# Minibinder mutations against chorismate lyase

The target is chorismate lyase from an uncultured bacterium, possibly a single domain of it.

Target sequence: MQYTIWQKYRESLNVPAYLHPWILHEGSFMKHLKQKGILDARVQLLNQSWQFPLTDEKQYTGIPNRTYALVREVLILSEDQKWMVARTIVPRQTLTGKQRQLAGLKNRALGSVLFKEPAISRSEFEMTYLPIKNSYHALLKAAGFQDHRLWARRSLFYWQNKPLLLIEIFLPDMKLL

Starting binder sequence: QRRPFTREERRLARILAKYFRKNGIKPPDDEEELLEYIRELLRGAGMSEENVVEWFQDALLDGNRRRRRRRRRR

Computed backbone of the complex, before any changes:
């Protein structure tokens, strides 16, 4: 497929039951892990670079063709578990003012910045199924999950009306929660 | 693809290709890519044939609704 097919949650989507508490949960993924008793979760930066977004990412964010965006990819993990891979697409127009700190997060969680801002809003979640051959193969390979069938969700954050896209790919260890 | 595609997979692909044309959506460039994705929905995600059709139809409908909702903004 040239792009990923995203849609709103419905029971007919056949999302695995162990993801139900997570797939529509609003708020910080890191805080939700703490609520589930995971106290040692941390963020590992996998990649941050200027890239052309994927076709579905451009369509969802409104980024024009052949236009770079800042792409940040992280693994959220504990000592013995890998929980989730996040891919953030930040349009160039969003990287102004306070929002410029998004480029300097390093190993800090995106939520540590976004959920402190009173003018943050978030779109409804969309989810997708990722077969082994999918558009995020290189990212999943970097995390060690290139041979897995996974579920993902996406949402837009609006920070003072400037969008950024968050994609969250849930890894198999989520079954433990 | 090493494994032959089933009659169901080919039928679903034809239905979806017709649906893409009717709605002005560019289908995947490679028909085998579409067939393989249908196979993964049926076998990997455990969807019924009806759920696979719904998957593509609902994605199209959600796309149109998403464009209208983005114009209104939350």

All structures and effects described here are computed predictions, not measurements.

## Round 1: lysine in place of Pro28

This mutation is predicted to be neutral. The binder's loop proline rests against target Met1, whereas lysine only grazes target Tyr3. New packing of binder Tyr37 and Ala59 against target Tyr3 and Ile5, respectively, may offset the loss. The starting design remains the running best.

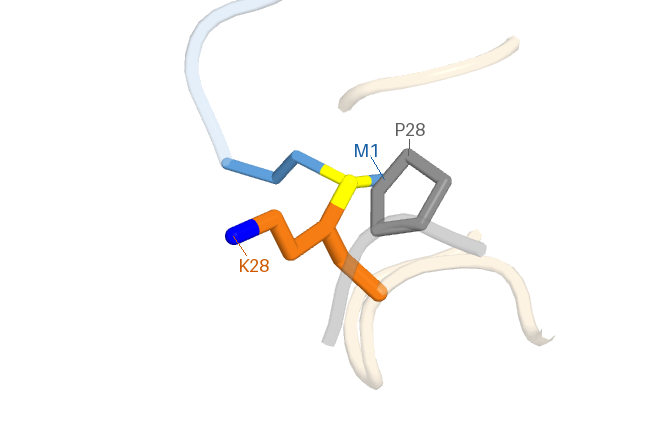
Lysine (orange) in place of Pro28 (gray), with target Met1 (blue). These views use one predicted model apiece and draw its polar contacts as dashes; the text counts only contacts that most of the models share.

## Round 2: phenylalanine in place of Tyr37, glycine in place of Ala45, lysine in place of Arg70, histidine in place of Arg73

The calculation disfavors this set, and it is dropped. Beforehand, Tyr37 in binder helix 2 lies against target Met1 and Pro131, binder Ala45 meets target Tyr129, and binder Arg70 hydrogen-bonds to the backbone of target Gln59. Binder Arg73 has no steady partner. The variant cannot be placed reliably, so its contacts are unknown.

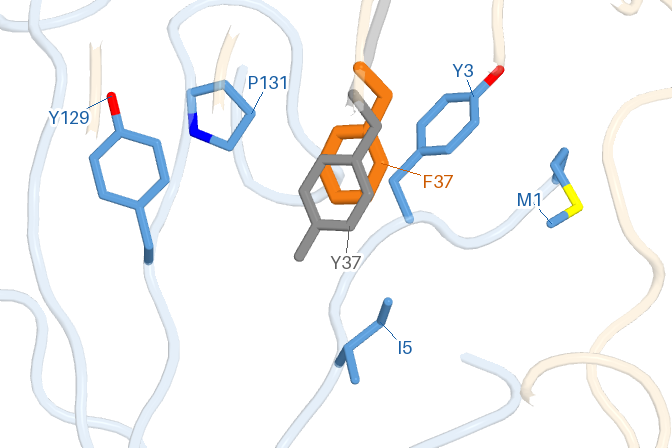
Phenylalanine in place of Tyr37, with target Met1, Tyr129 and Pro131.

## Round 3: glutamine in place of Asn51

Predicted affinity increases with this mutation in binder helix 3. Asparagine scarcely reaches target Ser12, but glutamine hydrogen-bonds to its backbone, probably because the extra methylene brings the amide within range. Binder Glu54 also gains a salt bridge to target Arg10. This variant becomes the running best.

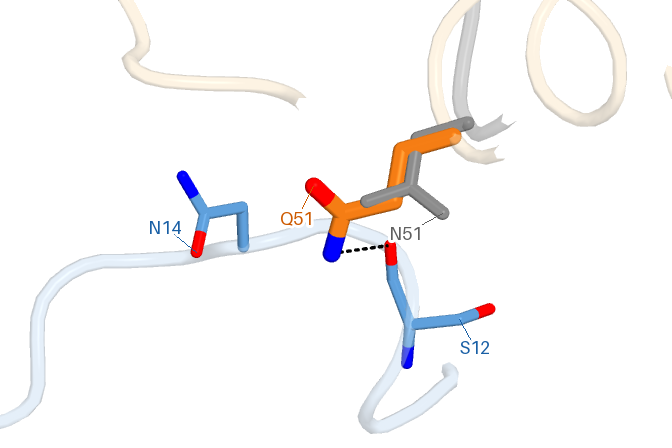
Glutamine in place of Asn51, with target Ser12 and Asn14.

## Round 4: arginine in place of Pro28, proline in place of Glu33, valine in place of Gly44, leucine in place of Gly46

Together these are predicted to be strongly deleterious, and none is kept. In the running best, binder Pro28 touches target Tyr3, and the backbone of binder Gly46 hydrogen-bonds to target Asn14. The other two positions make only glancing contact. The variant has no dependable pose. Replacing two glycines near the end of helix 2 could strain the backbone, although no mutation is tested separately.

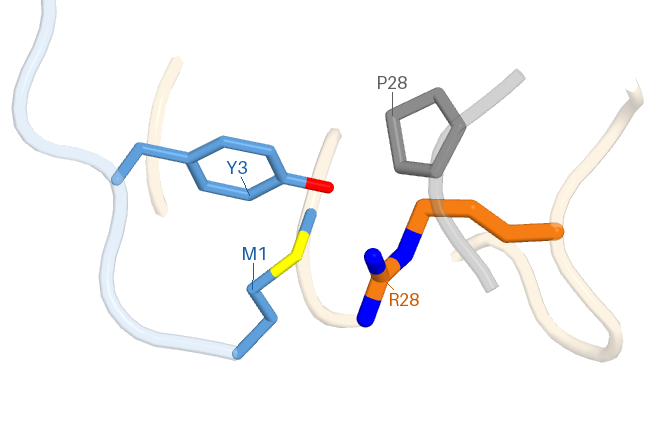
Arginine in place of Pro28, overlaid on the earlier pose, with target Met1 and Tyr3.

## Round 5: asparagine in place of Asp58

This mutation is expected to enhance affinity greatly and joins Gln51 in the running best. The helix 3 residue stays against target Arg10, trading a salt bridge for a hydrogen bond. Binder Leu41, Trp55 and Asp62 gain packing with target Tyr129, Met127 and Lys8, respectively. Binder Asp62 also escapes the like charge of target Glu126, while binder Glu54 loses its bridge to target Arg10. Removing one charge from this acidic stretch may let the helix settle better.

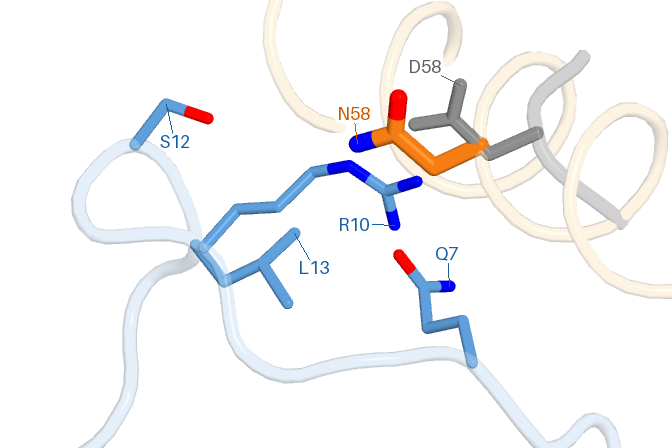
Asparagine in place of Asp58, with target Gln7, Arg10, Ser12 and Leu13.

## Round 6: alanine in place of Tyr19, glutamate in place of Pro27, serine in place of Asp62, methionine in place of Arg66

The combination is predicted to impair binding and is discarded. Binder Asp62 hydrogen-bonds to the backbone of target Lys8 and pairs with target Arg10, while binder Arg66 lies against target Tyr60 and pairs with target Glu126. In the variant, the pose shifts and none of the new residues holds a steady contact. The two helix 3 losses are a plausible cause, since binder Tyr19 and Pro27 have little or no contact to lose.

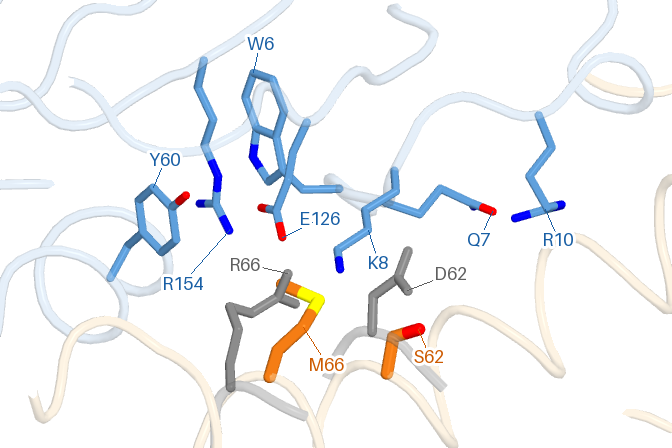
Methionine in place of Arg66 and serine in place of Asp62, with target Lys8, Arg10, Tyr60 and Glu126.

## Round 7: histidine in place of Tyr37, glycine in place of Met47, isoleucine in place of Ala59, glutamine in place of Arg66

Predicted affinity decreases sharply, so the running best stands. Binder Tyr37 covers target Met1, Ile5 and Pro131, a nonpolar patch that may suit histidine less well. Glutamine cannot reproduce the salt bridge from binder Arg66 to target Glu126. Binder Met47 and Ala59 only skim the target. Without a trustworthy pose for the variant, the cause stays uncertain.

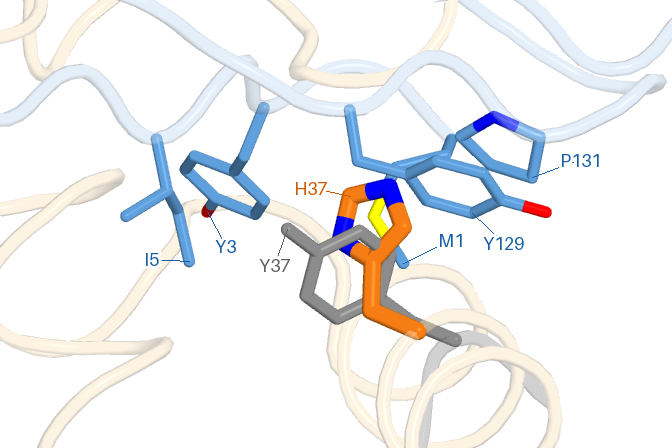
Histidine in place of Tyr37, overlaid on the earlier pose, with target Met1, Ile5 and Pro131.

## Round 8: phenylalanine in place of Leu34, tyrosine in place of Glu40, isoleucine in place of Ala59, methionine in place of Arg66

This set is strongly disfavored by the calculation and is not carried forward. It removes the charges behind two salt bridges, binder Glu40 to target Arg149 and binder Arg66 to target Glu126, and adds bulk at two positions with little or no target contact. Either could matter, but no reliable complex emerges to distinguish them.

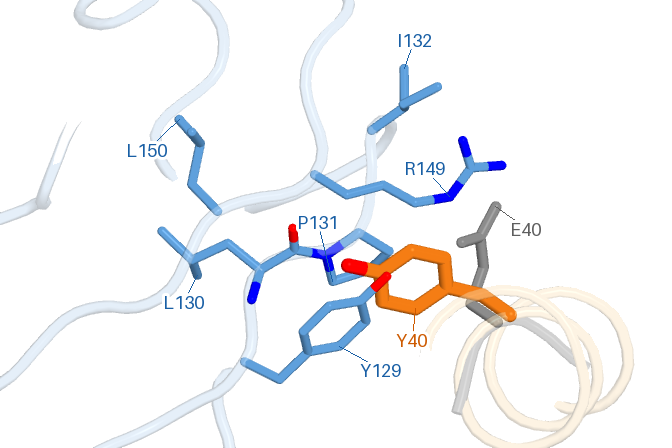
Tyrosine in place of Glu40, overlaid on the earlier pose, with target Tyr129, Pro131 and Arg149.

## Round 9: aspartate in place of Glu40

Predicted affinity is essentially unchanged, and the running best keeps glutamate. Both acids reach from helix 2 to touch target Pro131 and pair with target Arg149, which may explain the tolerance. The shorter one hydrogen-bonds to the backbone of target Ile132 instead of to target Tyr129, which gains bonds to binder Tyr37 and Gly44.

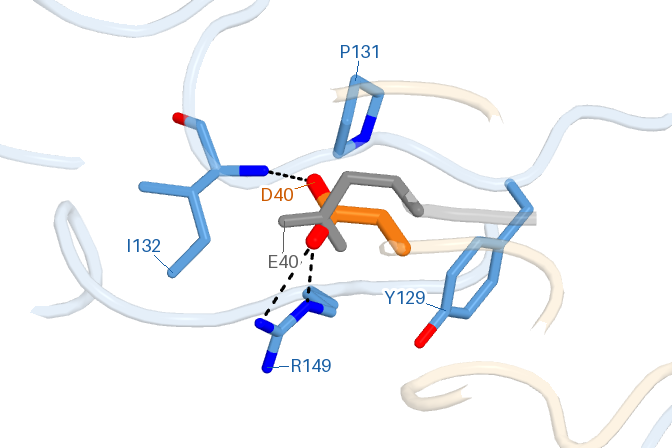
Aspartate in place of Glu40, with target Tyr129, Pro131, Ile132 and Arg149.

## Round 10: leucine in place of Asp62

This mutation is expected to reduce affinity and is set aside. Aspartate engages target Gln7, Lys8 and Arg10, whereas leucine finds no steady partner here. Binder Arg66 also loses its packing against target Tyr60. Polar contacts appear to be given up with no nonpolar packing in return.

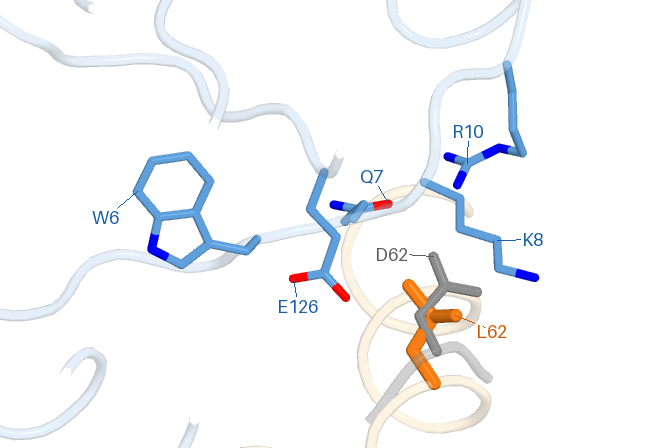
Leucine in place of Asp62, with target Gln7, Lys8 and Arg10.

## Round 11: leucine in place of Trp55

The mutation is predicted to be deleterious, so tryptophan stays. From helix 3, its broad ring contacts target Gln7, Leu13, Met127, Thr128, Tyr129 and Trp151. Leucine preserves the backbone hydrogen bond to target Gln7 but packs only against target Ile5 and Leu13, suggesting that it is too small for the site.

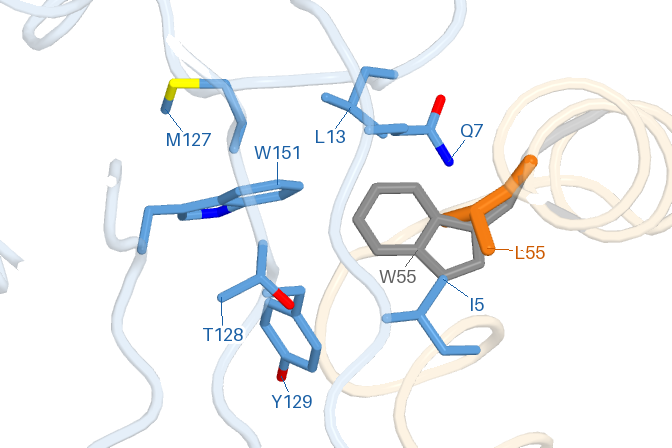
Leucine in place of Trp55, with target Ile5, Gln7, Leu13, Tyr129 and Trp151.

## Round 12: arginine in place of Lys22, aspartate in place of Glu33, histidine in place of Tyr37, phenylalanine in place of Trp55

These mutations are predicted to impair binding severely and are dropped. Binder Lys22 and Glu33 offer little or no contact, while binder Tyr37 and Trp55 pack around target Ile5 and Leu13, respectively. Shrinking both rings may be responsible, though the variant's position on the target is too uncertain to confirm this.

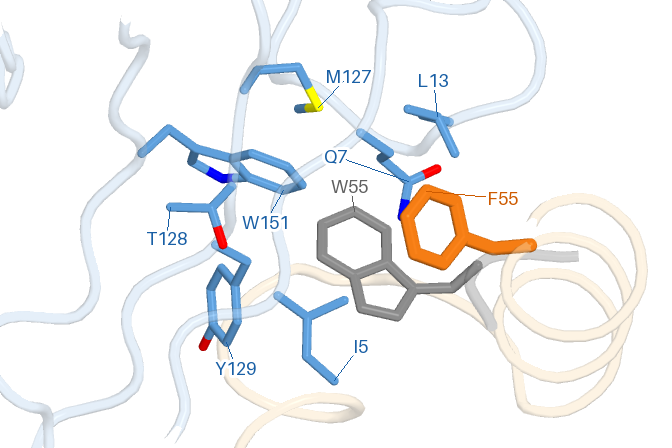
Phenylalanine in place of Trp55, overlaid on the earlier pose, with target Gln7, Leu13 and Trp151.

## Round 13: aspartate in place of Glu40, glycine in place of Ala59, leucine in place of Asp62, tyrosine in place of Arg66

The calculation favors this set, and all four mutations enter the running best. Binder Tyr66 lies against target Gln59, Tyr60 and Glu126. It replaces arginine's salt bridge to the last with a hydrogen bond and removes a positive charge near target Arg154. Binder Leu62 gives up aspartate's polar bonds but now nestles against target Trp6, Gln7, Lys8 and Glu126. Binder Asp40 repeats its round 9 contacts, and Gly59, like alanine, only brushes the target.

Alone, Asp40 is predicted to be neutral and Leu62 deleterious. The neighboring Gly59 or Tyr66 may help leucine fit, but no single mutation can be credited.

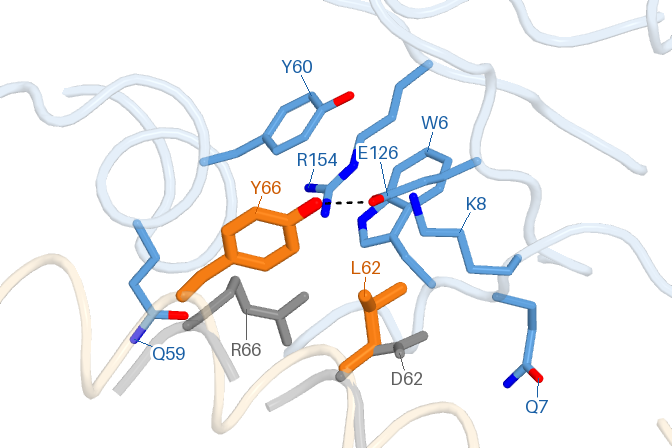
Tyrosine in place of Arg66 and leucine in place of Asp62, with the old binder overlaid on the new pose beside target Trp6, Lys8, Tyr60 and Glu126.

## Round 14: glycine in place of Glu33, glutamine in place of Met47, asparagine in place of Glu54, methionine in place of Leu62

Predicted affinity decreases, leaving the running best unchanged. The hydrogen bonds from binder Glu33 to the target Met1 backbone and from binder Glu54 to target Ser12 disappear, and methionine at position 62 retains only target Lys8. These losses seem to outweigh gains such as a bond from binder Gln47 to the target Leu13 backbone.

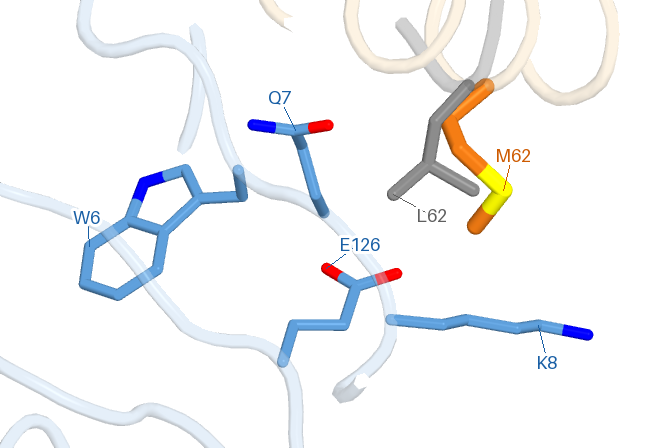
Methionine in place of Leu62, with target Trp6, Gln7, Lys8 and Glu126.

## Round 15: arginine in place of Glu36, glutamine in place of Leu41, phenylalanine in place of Leu60, histidine in place of Arg70

This group is expected to reduce affinity greatly and is not kept. Binder Glu36 pairs with target Lys133, so reversing its charge could cause repulsion. Binder Leu41 rests on target Tyr129, binder Arg70 engages target Gln59 and Ile63, and binder Leu60 makes only slight contact. The variant has no credible pose, and the individual effects remain unresolved.

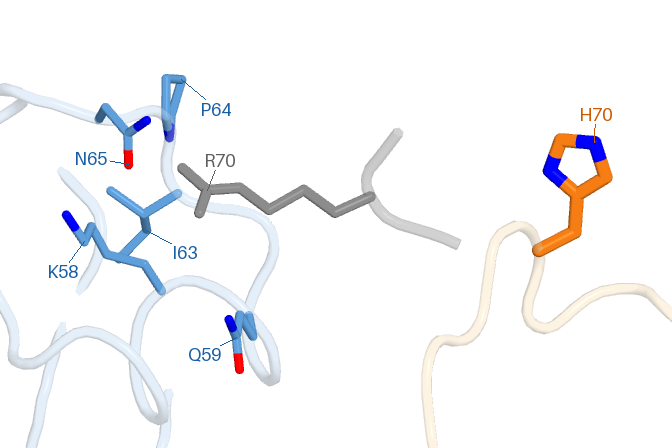
Histidine in place of Arg70, overlaid on the earlier pose, with target Gln59 and Ile63.

## Final design and what the predictions favor

The overall best comes from round 13 and is strongly favored over the start by the calculation. It carries Asp40, Gln51, Asn58, Gly59, Leu62 and Tyr66.

Final binder sequence: QRRPFTREERRLARILAKYFRKNGIKPPDDEEELLEYIRDLLRGAGMSEEQVVEWFQNGLLLGNRYRRRRRRRR

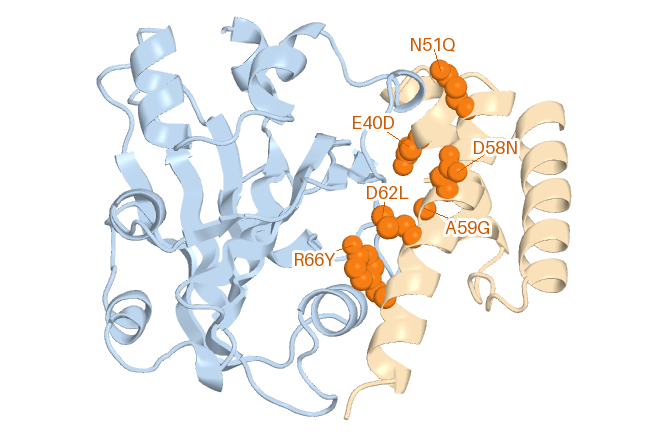
The final complex, with the target pale blue, the binder pale orange and side chains that differ from the start as orange spheres.

Binder helices 2 and 3 carry most of the modelled interface. In helix 3, single mutations support a large aromatic at 55, an amide at 51 long enough to reach target Ser12, and a neutral amide at 58 beside target Arg10. Gly59, Leu62 and Tyr66 are favored as a group, together with Asp40.

In helix 2, either acid at 40 suits target Arg149. With less direct support, the predictions favor keeping binder Tyr37 and Leu41 against target Ile5, Tyr129 and Pro131, and binder Glu36 opposite target Lys133.

The predictions argue against shrinking binder Trp55 or introducing Leu62 alone. Every set that replaces binder Tyr37 or alters the small residues at 44 to 46 is also disfavored, although those mutations are never isolated.